Student: The target is the Ner winged helix-turn-helix DNA-binding domain-containing protein from Hyphomicrobiales.

Target sequence: MHRARIADKAAKLRLDEINRIKARLNVAGLTLLAIDREYGLPRGTAGNTLQQANLAGERAIAAALKTRPHLLWRSRYHPDGQRRAPQPPENYQRPPNMEKRRLESSGTREAA

Starting nanobody, numbered sequentially along the chain: EVQLVESGGRLVRTGGSLRLSCAASGFISSLKQMGWFRQAPGKEREVVAAINLLIDVAWHADSVKGRFTISRDNAKNTVYLQMNSLKPEDTAVYYCAAEGRWLGTKLRADYWGQGTQVTVSS

The predicted pose of the binder on its target:
């Protein structure tokens, strides 16, 4: 019955996390590629970490923002700071695009 | 300007355990990564495990995952490789290495130790 609402709330939480972290990086004058270089990560790791769980990227972004990973990712960490183990399976996939989901669920994609 | 000295390699029986140590000295505060490579006779050198010194993240090759564990001490100048459930195919010269982007890539380490022999017998 309300499974779709729970899934939508979980996806919204993760999308809100991404947006909040991007905003903090912008204010700090940091790029995701610069974080990769500074912390010795393969190119693209920090960017992928915004979309999917990745321990190395999480620690690097948090260090760059002078904070802790559990303060950035409530979806990936318990409130006490321990990383969820195992992660919920959805954390290893990109969160759904909410605009695309609204269009698909409303059926107005091609309407005149 | 970095020196790496391995120790701990020896002959052990199948199923046994062994801990390798790598002491780093010199200008070690600039190091970003340290790790272990191995080279069996007639084979190319391969990455076994590595640790990112900036964020304390360890990586292990699939062939050793669950059996080998890389770690370091609090002073961060010594790195260890704990090797459990040893198999004859683990027989190799093990090298400590430092620097570069060798985690899961084609990178070459900038500093190497002289190697320590590990031999696993039946």
């Amino acid at each position: 019955m309300h499974r779709a609402r729970i899934a939508d709330k979980a996806a919204k939480l993760r999308l809100d996390e991404i947006n909040r972290i991007k905003a903090r990086l912008n204010v700090a004058g940091l790029t995701l590629l610069a974080i990769d270089r500074e912390y010795g990560l393969p190119r693209g790791t920090a960017g992928n970490t915004l979309q999917q769980a990745n321990l190395a990227g999480e620690r690097a972004i948090a260090a760059a923002l002078k904070t802790r990973p559990h303060l950035l990712w409530r979806s990936r960490y318990h409130p006490d700071g321990q990383r969820r183990a195992p992660q919920p399976p959805e954390n290893y996939q990109r969160p759904p695009n909410m605009e695309k989901r609204r269009l698909e669920s409303s059926g107005t994609r091609e309407a005149a | 300007e970095v020196q790496l000295v391995e120790s701990g390699g020896r002959l052990v029986r199948t199923g046994g355990s062994l801990r390798l140590s790598c002491a780093a000295s010199g200008f070690i505060s600039s190091l970003k990564q340290m790790g272990w490579f191995r080279q069996a006779p007639g084979k190319e050198r391969e990455v076994v495990a590595a640790i990112n010194l900036l964020i304390d993240v360890a990586w292990h090759a699939d062939s050793v995952k669950g059996r080998f564990t890389i770690s370091r001490d609090n002073a961060k100048n010594t790195v260890y490789l704990q090797m459990n459930s040893l198999k004859p195919e683990d027989t190799a010269v093990y090298y400590c290495a430092a620097e570069g982007r060798w985690l899961g890539t084609k990178l070459r380490a900038d500093y190497w130790g002289q190697g320590t022999q590990v031999t696993v017998s039946s």

Tutor: Every structure and outcome we discuss is a prediction, and none comes from a measurement.

Student: What does N52D do in the binder's CDR2?

Tutor: It is predicted to be very harmful, so the starting design remains our reference. N52 makes a hydrogen bond to the backbone of target Y39, whereas the mutant has no reliable pose. Aspartate is nearly the same shape, but it adds a negative charge and lacks the amide's hydrogen-bond donor, and either change could spoil that bond.

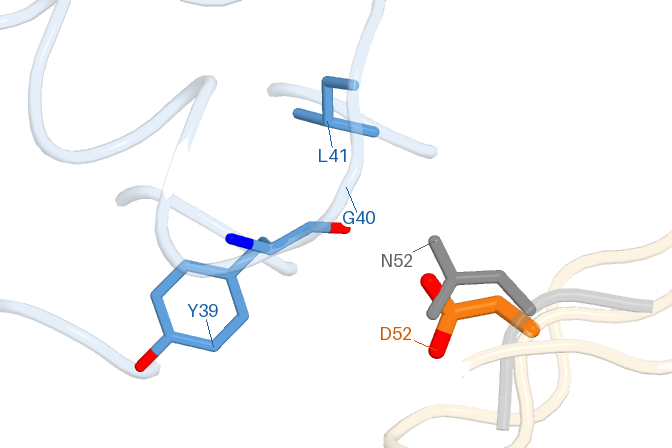
N52D laid onto the earlier pose near target Y39, G40 and L41, with the old side chain gray, the new one orange and target residues blue. These views use one predicted model apiece and draw its polar contacts as dashes; a bond that most other predictions lack is treated as absent in the text.

Student: And I55W, in the same loop?

Tutor: This mutant is far inferior by the score. Binder I55 rests against Y39, A56, R59 and A60, all in target helices, and makes a backbone hydrogen bond to R59. With tryptophan, the binder cannot be placed with confidence. The large ring system may not fit the space that isoleucine occupies.

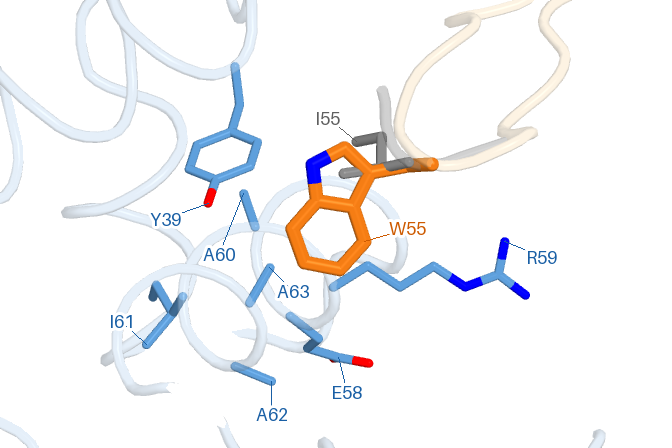
I55W laid onto the earlier pose, with target Y39 and E58 through A63.

Student: What about I55V+D56R?

Tutor: The pair is expected to give a weaker binder. In the reference, I55 and D56 both make backbone hydrogen bonds to target R59, but the mutant's placement is uncertain. Valine could leave a gap in the packing, and arginine could be repelled by R59. The two effects cannot be separated here.

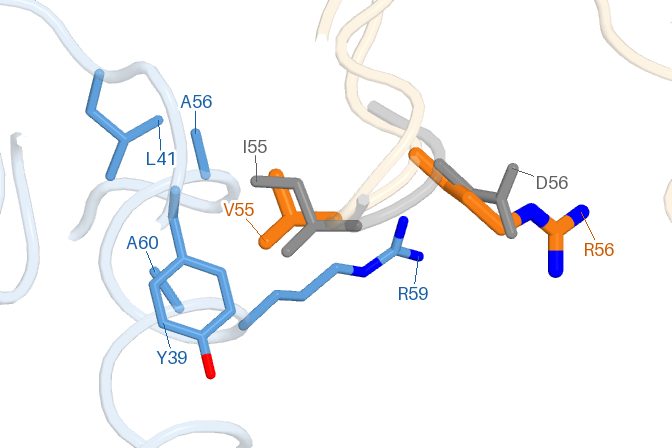
I55V+D56R with target Y39, L41, A56, R59 and A60.

Student: How does I55W+V57E fare?

Tutor: It is about level with the reference by the score and is not carried forward. The binder adopts a different pose, with W55 against target R59, A62, A63, R68 and P69. Binder position 57 trades its packing against target A56 for a salt bridge to R59. Since I55W alone does so poorly, the glutamate seems to compensate by supporting an arrangement with room for tryptophan.

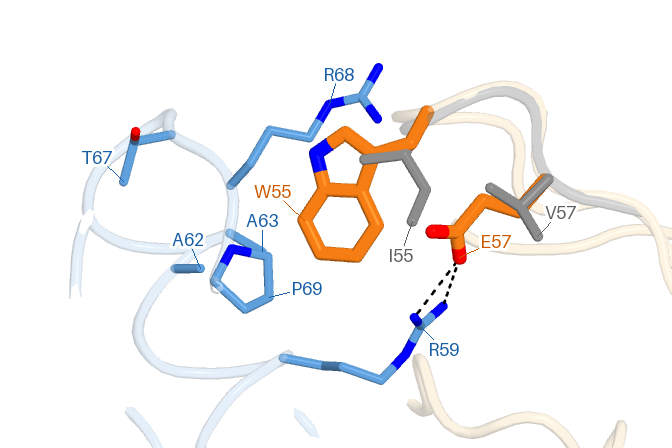
I55W+V57E, with the old binder laid onto the new pose, near target R59, A62, A63, R68 and P69.

Student: And I55F on its own?

Tutor: A much weaker binder is expected. No dependable pose replaces the one in which isoleucine sits among target Y39, A56, R59 and A60. As with tryptophan, a rigid aromatic ring may suit this spot less well than a branched aliphatic chain.

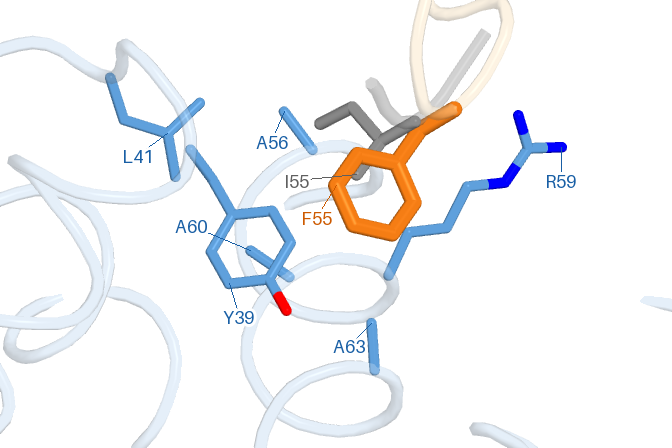
I55F laid onto the earlier pose, near target Y39, A56, R59 and A60.

Student: What happens with W102F, in CDR3?

Tutor: That mutation is predicted to be helpful, and the mutant becomes the reference. W102 has no consistent contact, while F102 lies against target E38, Y39 and G40, where a helix runs into a loop. Binder T105 also gains contact with target P42. The smaller ring probably settles more easily on this surface, letting CDR3 join the interface.

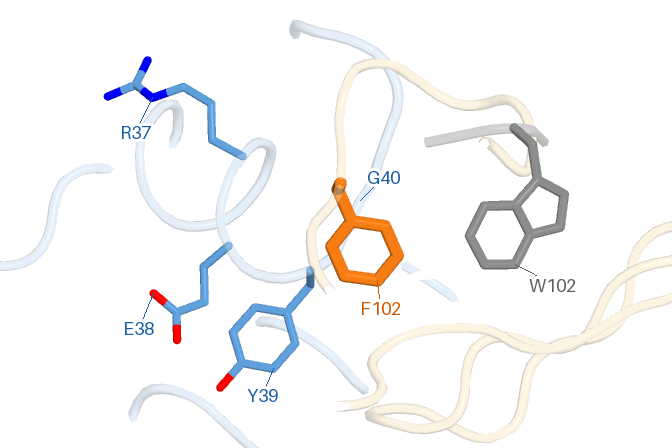
W102F, with the old binder laid onto the new pose, beside target R37 through G40.

Student: Back in CDR2, what about N52M?

Tutor: By the score, it is far inferior to the new reference. Methionine cannot reproduce asparagine's hydrogen bond to the backbone of target Y39, and no convincing pose emerges. Together with N52D, this suggests that the position needs a small, neutral, polar amide.

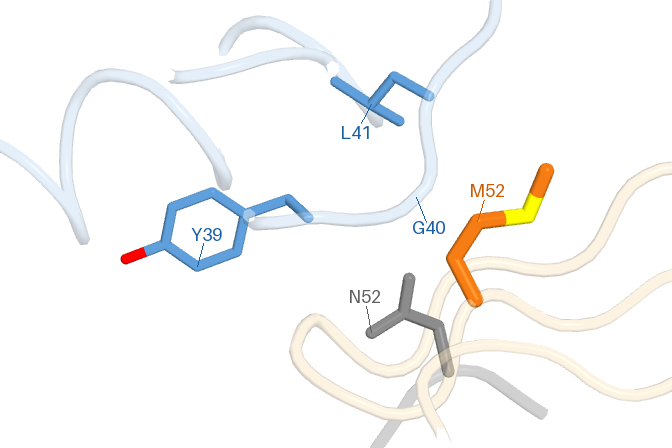
N52M with target Y39, G40 and L41.

Student: What is the effect of L54V?

Tutor: It is predicted to be harmful. Leucine and valine both touch target Y39, so the partner is unchanged. The shorter valine may cover the tyrosine less well, though the contacts alone do not establish that.

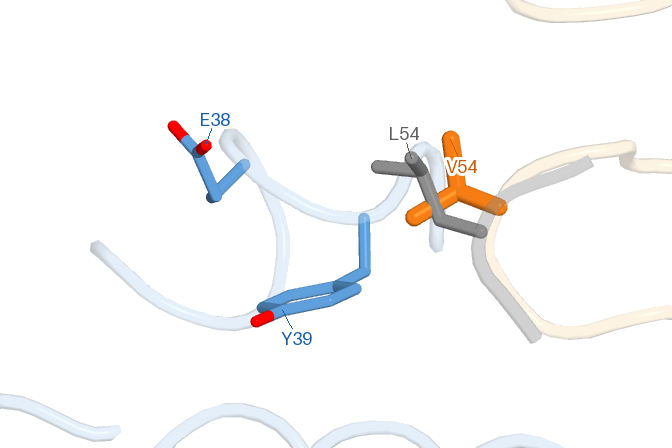
L54V beside target E38 and Y39.

Student: And V57Y+F102V, which changes both CDR2 and CDR3?

Tutor: This mutant is expected to bind much more weakly. Y57 keeps valine's contact with target A56 and adds target L55, but the pose shifts and binder I55 loses its backbone hydrogen bond to R59. Where F102 covers target E38, Y39 and G40, V102 only grazes R37, G40 and L41. Added bulk at 57, lost bulk at 102, or both could be responsible.

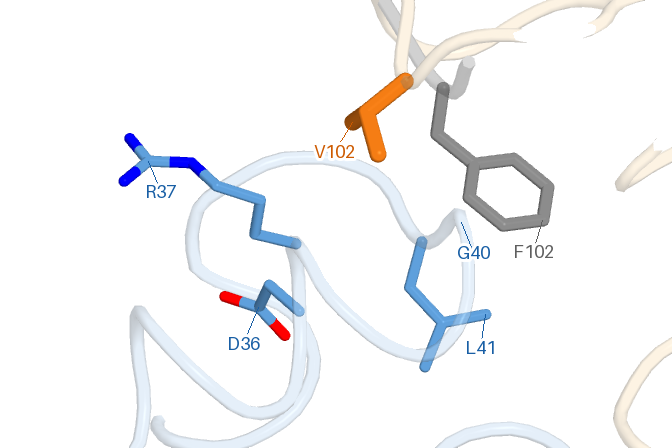
F102V, with the old binder laid onto the new pose, near target D36, R37, G40 and L41.

Student: What does L103F do?

Tutor: It is predicted to be very harmful. L103 has no lasting contact, whereas F103 reaches target P42, and binder V57 picks up target L55. However, F102 loses target Y39 and G40, and T105 loses P42. The new ring appears to gain its contact at the expense of its CDR3 neighbors.

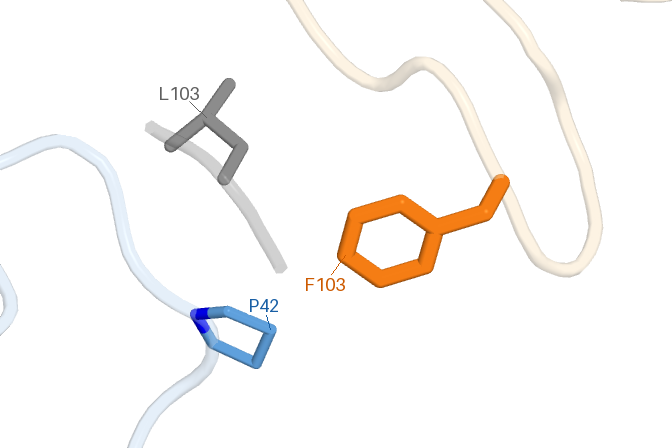
L103F, with the old binder laid onto the new pose, beside target P42.

Student: How about L54I?

Tutor: The mutant is inferior by the score. Isoleucine still meets target Y39, so no lost contact explains it. Both isoleucine and valine branch closer to the backbone than leucine does, which suggests that shape matters at binder position 54 as well as hydrophobicity.

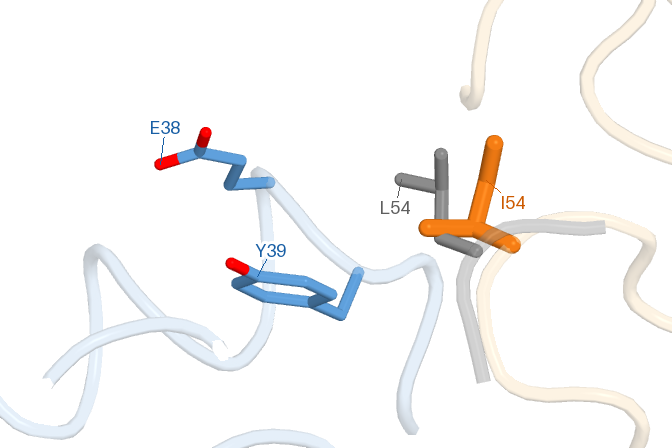
L54I beside target E38 and Y39.

Student: What comes of Q33R+T105P, in CDR1 and CDR3?

Tutor: A stronger binder is expected, and both mutations join W102F in the reference. Q33 makes no regular contact, but R33 forms a hydrogen bond to the backbone of target G40. P105 sits against target P42, as threonine does. Arginine's length may help it reach the target loop, and proline may stiffen CDR3, but this mutant alone cannot apportion the gain.

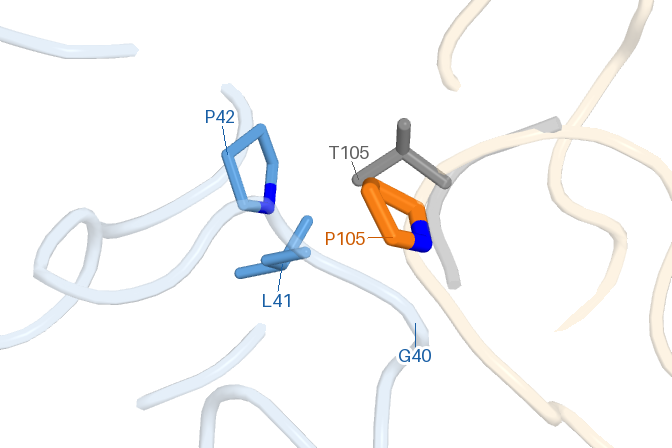
T105P with target G40, L41 and P42.

Student: And F102H on that background?

Tutor: It is far inferior by the score. Histidine holds none of phenylalanine's contacts with target E38, Y39 and G40. Binder L103 takes over at Y39 and G40, while P105 loses target P42. A smaller, more polar ring seems unable to anchor CDR3 in the same arrangement.

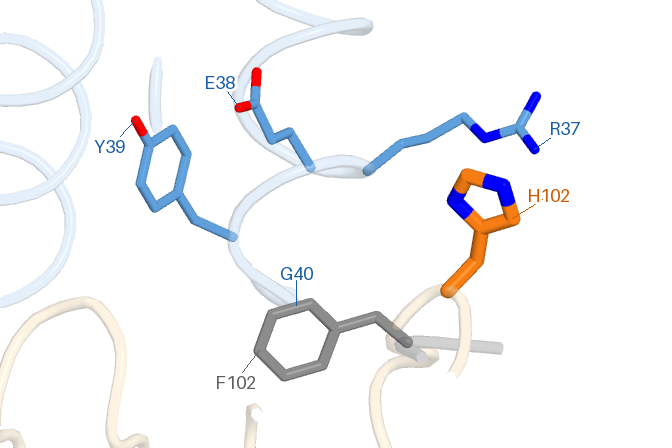
F102H with target R37, E38, Y39 and G40.

Student: What about V57D+F102L?

Tutor: Together they are predicted to be very harmful. D57 remains against target A56, and L102 keeps target Y39 and G40 but loses E38. Placing a charge against alanine's methyl group may be costly, and leucine lacks the flat face of phenylalanine. Either could account for the decline.

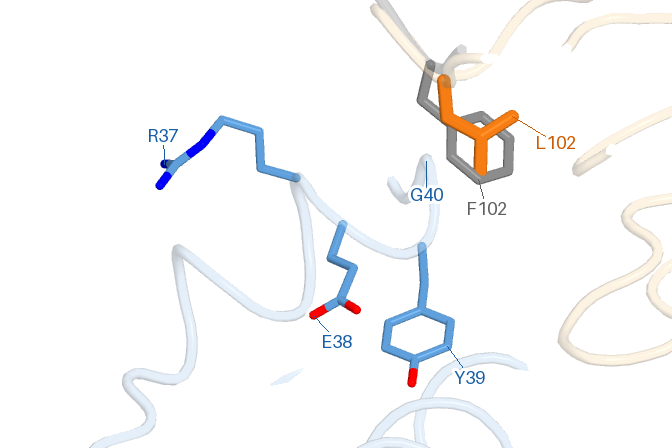
F102L with target R37, E38, Y39 and G40.

Student: How does R33G compare?

Tutor: It is expected to be a weaker binder. Without a side chain, binder position 33 loses its hydrogen bond to target G40 and makes no steady contact in its place. Since P105 is still present, this indicates that arginine contributes in its own right, although glycine might also loosen CDR1.

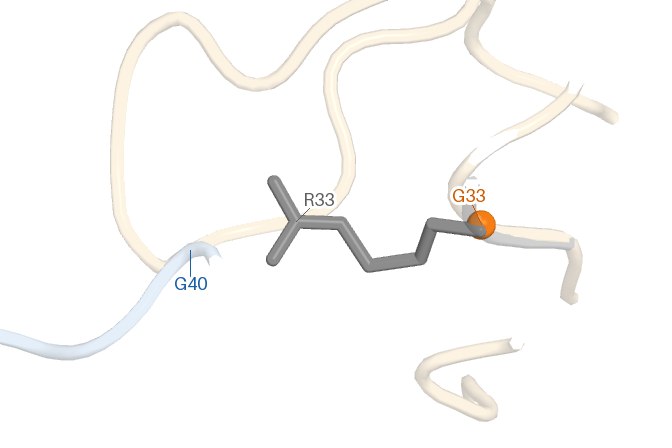
R33G near target G40.

Student: And R33H?

Tutor: That is also inferior by the score. Histidine keeps the hydrogen bond to the backbone of target G40 and packs against that residue, as does binder K32. Meanwhile, F102 loses target E38, Y39 and G40. A shorter side chain may draw CDR1 inward and displace the phenylalanine, so keeping the bond is apparently not enough.

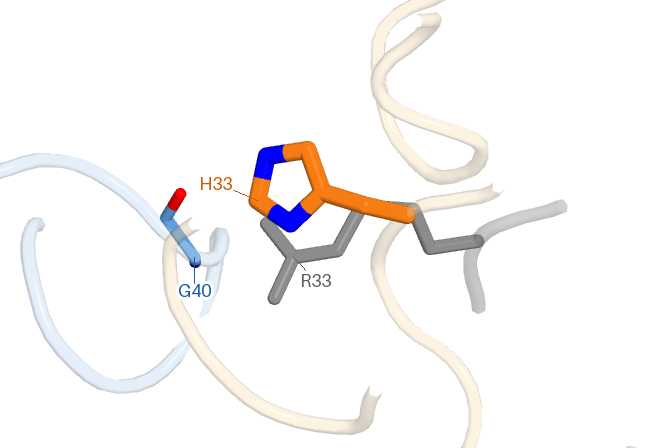
R33H near target G40.

Student: What does L103R do?

Tutor: This mutant is superior by the score and becomes the reference. Neither leucine nor arginine touches the target consistently, so the contacts do not explain the gain. One possibility is that a charged side chain is content facing water and is less inclined than leucine or phenylalanine to compete with its CDR3 neighbors.

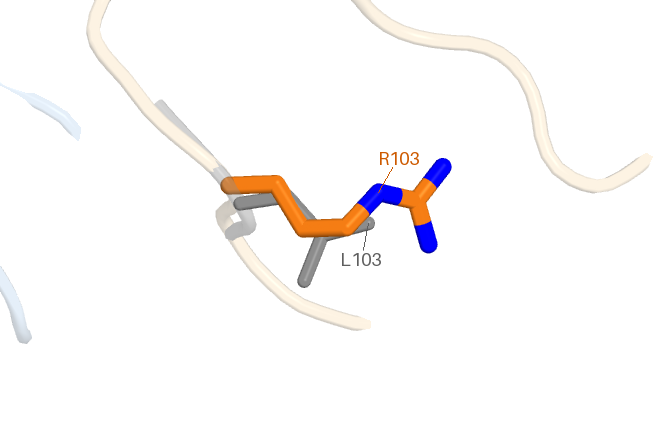
L103R, with no target residue close enough to be drawn.

Student: What about R33S+F102M?

Tutor: The combination is predicted to be harmful. Serine gives up arginine's hydrogen bond to target G40, presumably because it is too short. Methionine retains target Y39 and G40 but misses E38, as leucine does at this position. Both losses are plausible causes, and their shares are unknown.

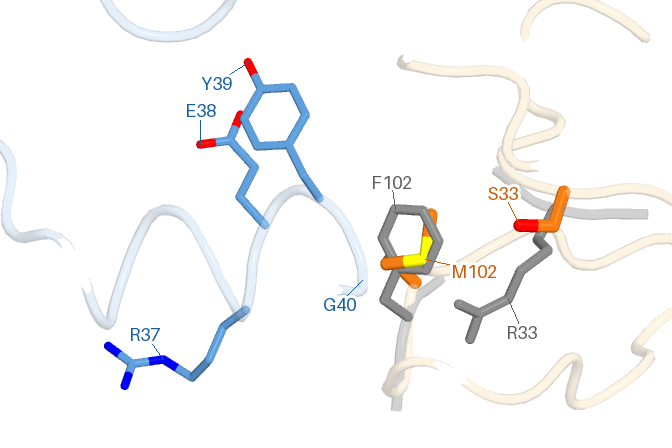
R33S+F102M with target R37, E38, Y39 and G40.

Student: And K106E, in CDR3?

Tutor: It is predicted to be harmless but brings no clear gain, so the reference keeps K106. Neither lysine nor glutamate has a persistent contact with the target, which fits the small effect of reversing the charge.

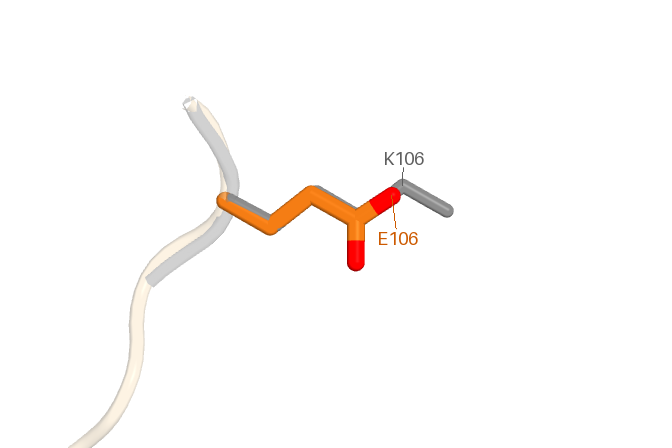
K106E, with no target residue close enough to be drawn.

Student: Which design is best overall?

Tutor: The one carrying Q33R+W102F+L103R+T105P. It is far superior to the start by the score, and its interface is predicted with confidence.

Final sequence: EVQLVESGGRLVRTGGSLRLSCAASGFISSLKRMGWFRQAPGKEREVVAAINLLIDVAWHADSVKGRFTISRDNAKNTVYLQMNSLKPEDTAVYYCAAEGRFRGPKLRADYWGQGTQVTVSS

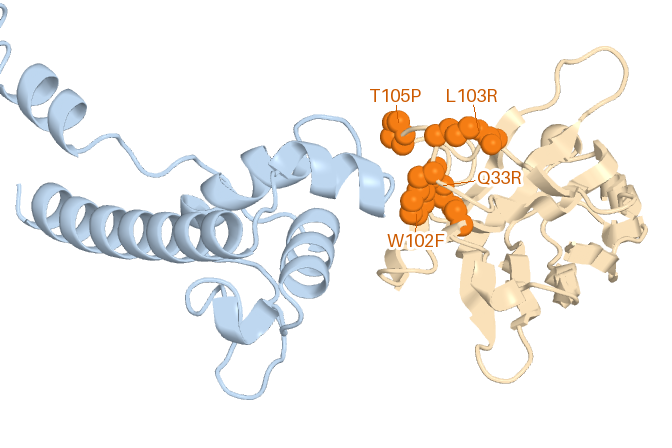
The whole final complex, with the target pale blue, the binder pale orange and the side chains that differ from the start as orange spheres.

Student: So what does this target want from a binder?

Tutor: The predictions favor keeping the original CDR2 against the target helices. That means an amide at binder position 52 for the backbone of target Y39, leucine at 54 against the same tyrosine, and isoleucine at 55 among target Y39, A56, R59 and A60. Binder I55 and D56 make backbone hydrogen bonds to R59, and the small, nonpolar V57 meets target A56. The preferences at 56 and 57 are less certain, because those positions change only in double mutants.

Around the adjoining target loop, the predictions favor arginine at binder position 33 for the G40 backbone and phenylalanine at 102 across E38, Y39 and G40. Proline at 105 lies against target P42, though its separate benefit is unknown. Arginine is preferred at 103 despite having no steady partner, and 106 tolerates either charge.

They argue against aspartate or methionine at 52, valine or isoleucine at 54, an aromatic swap alone at 55, and tryptophan or histidine at 102. They also disfavor mutations such as L103F and R33H, which add a contact of their own while costing F102 its hold on the target.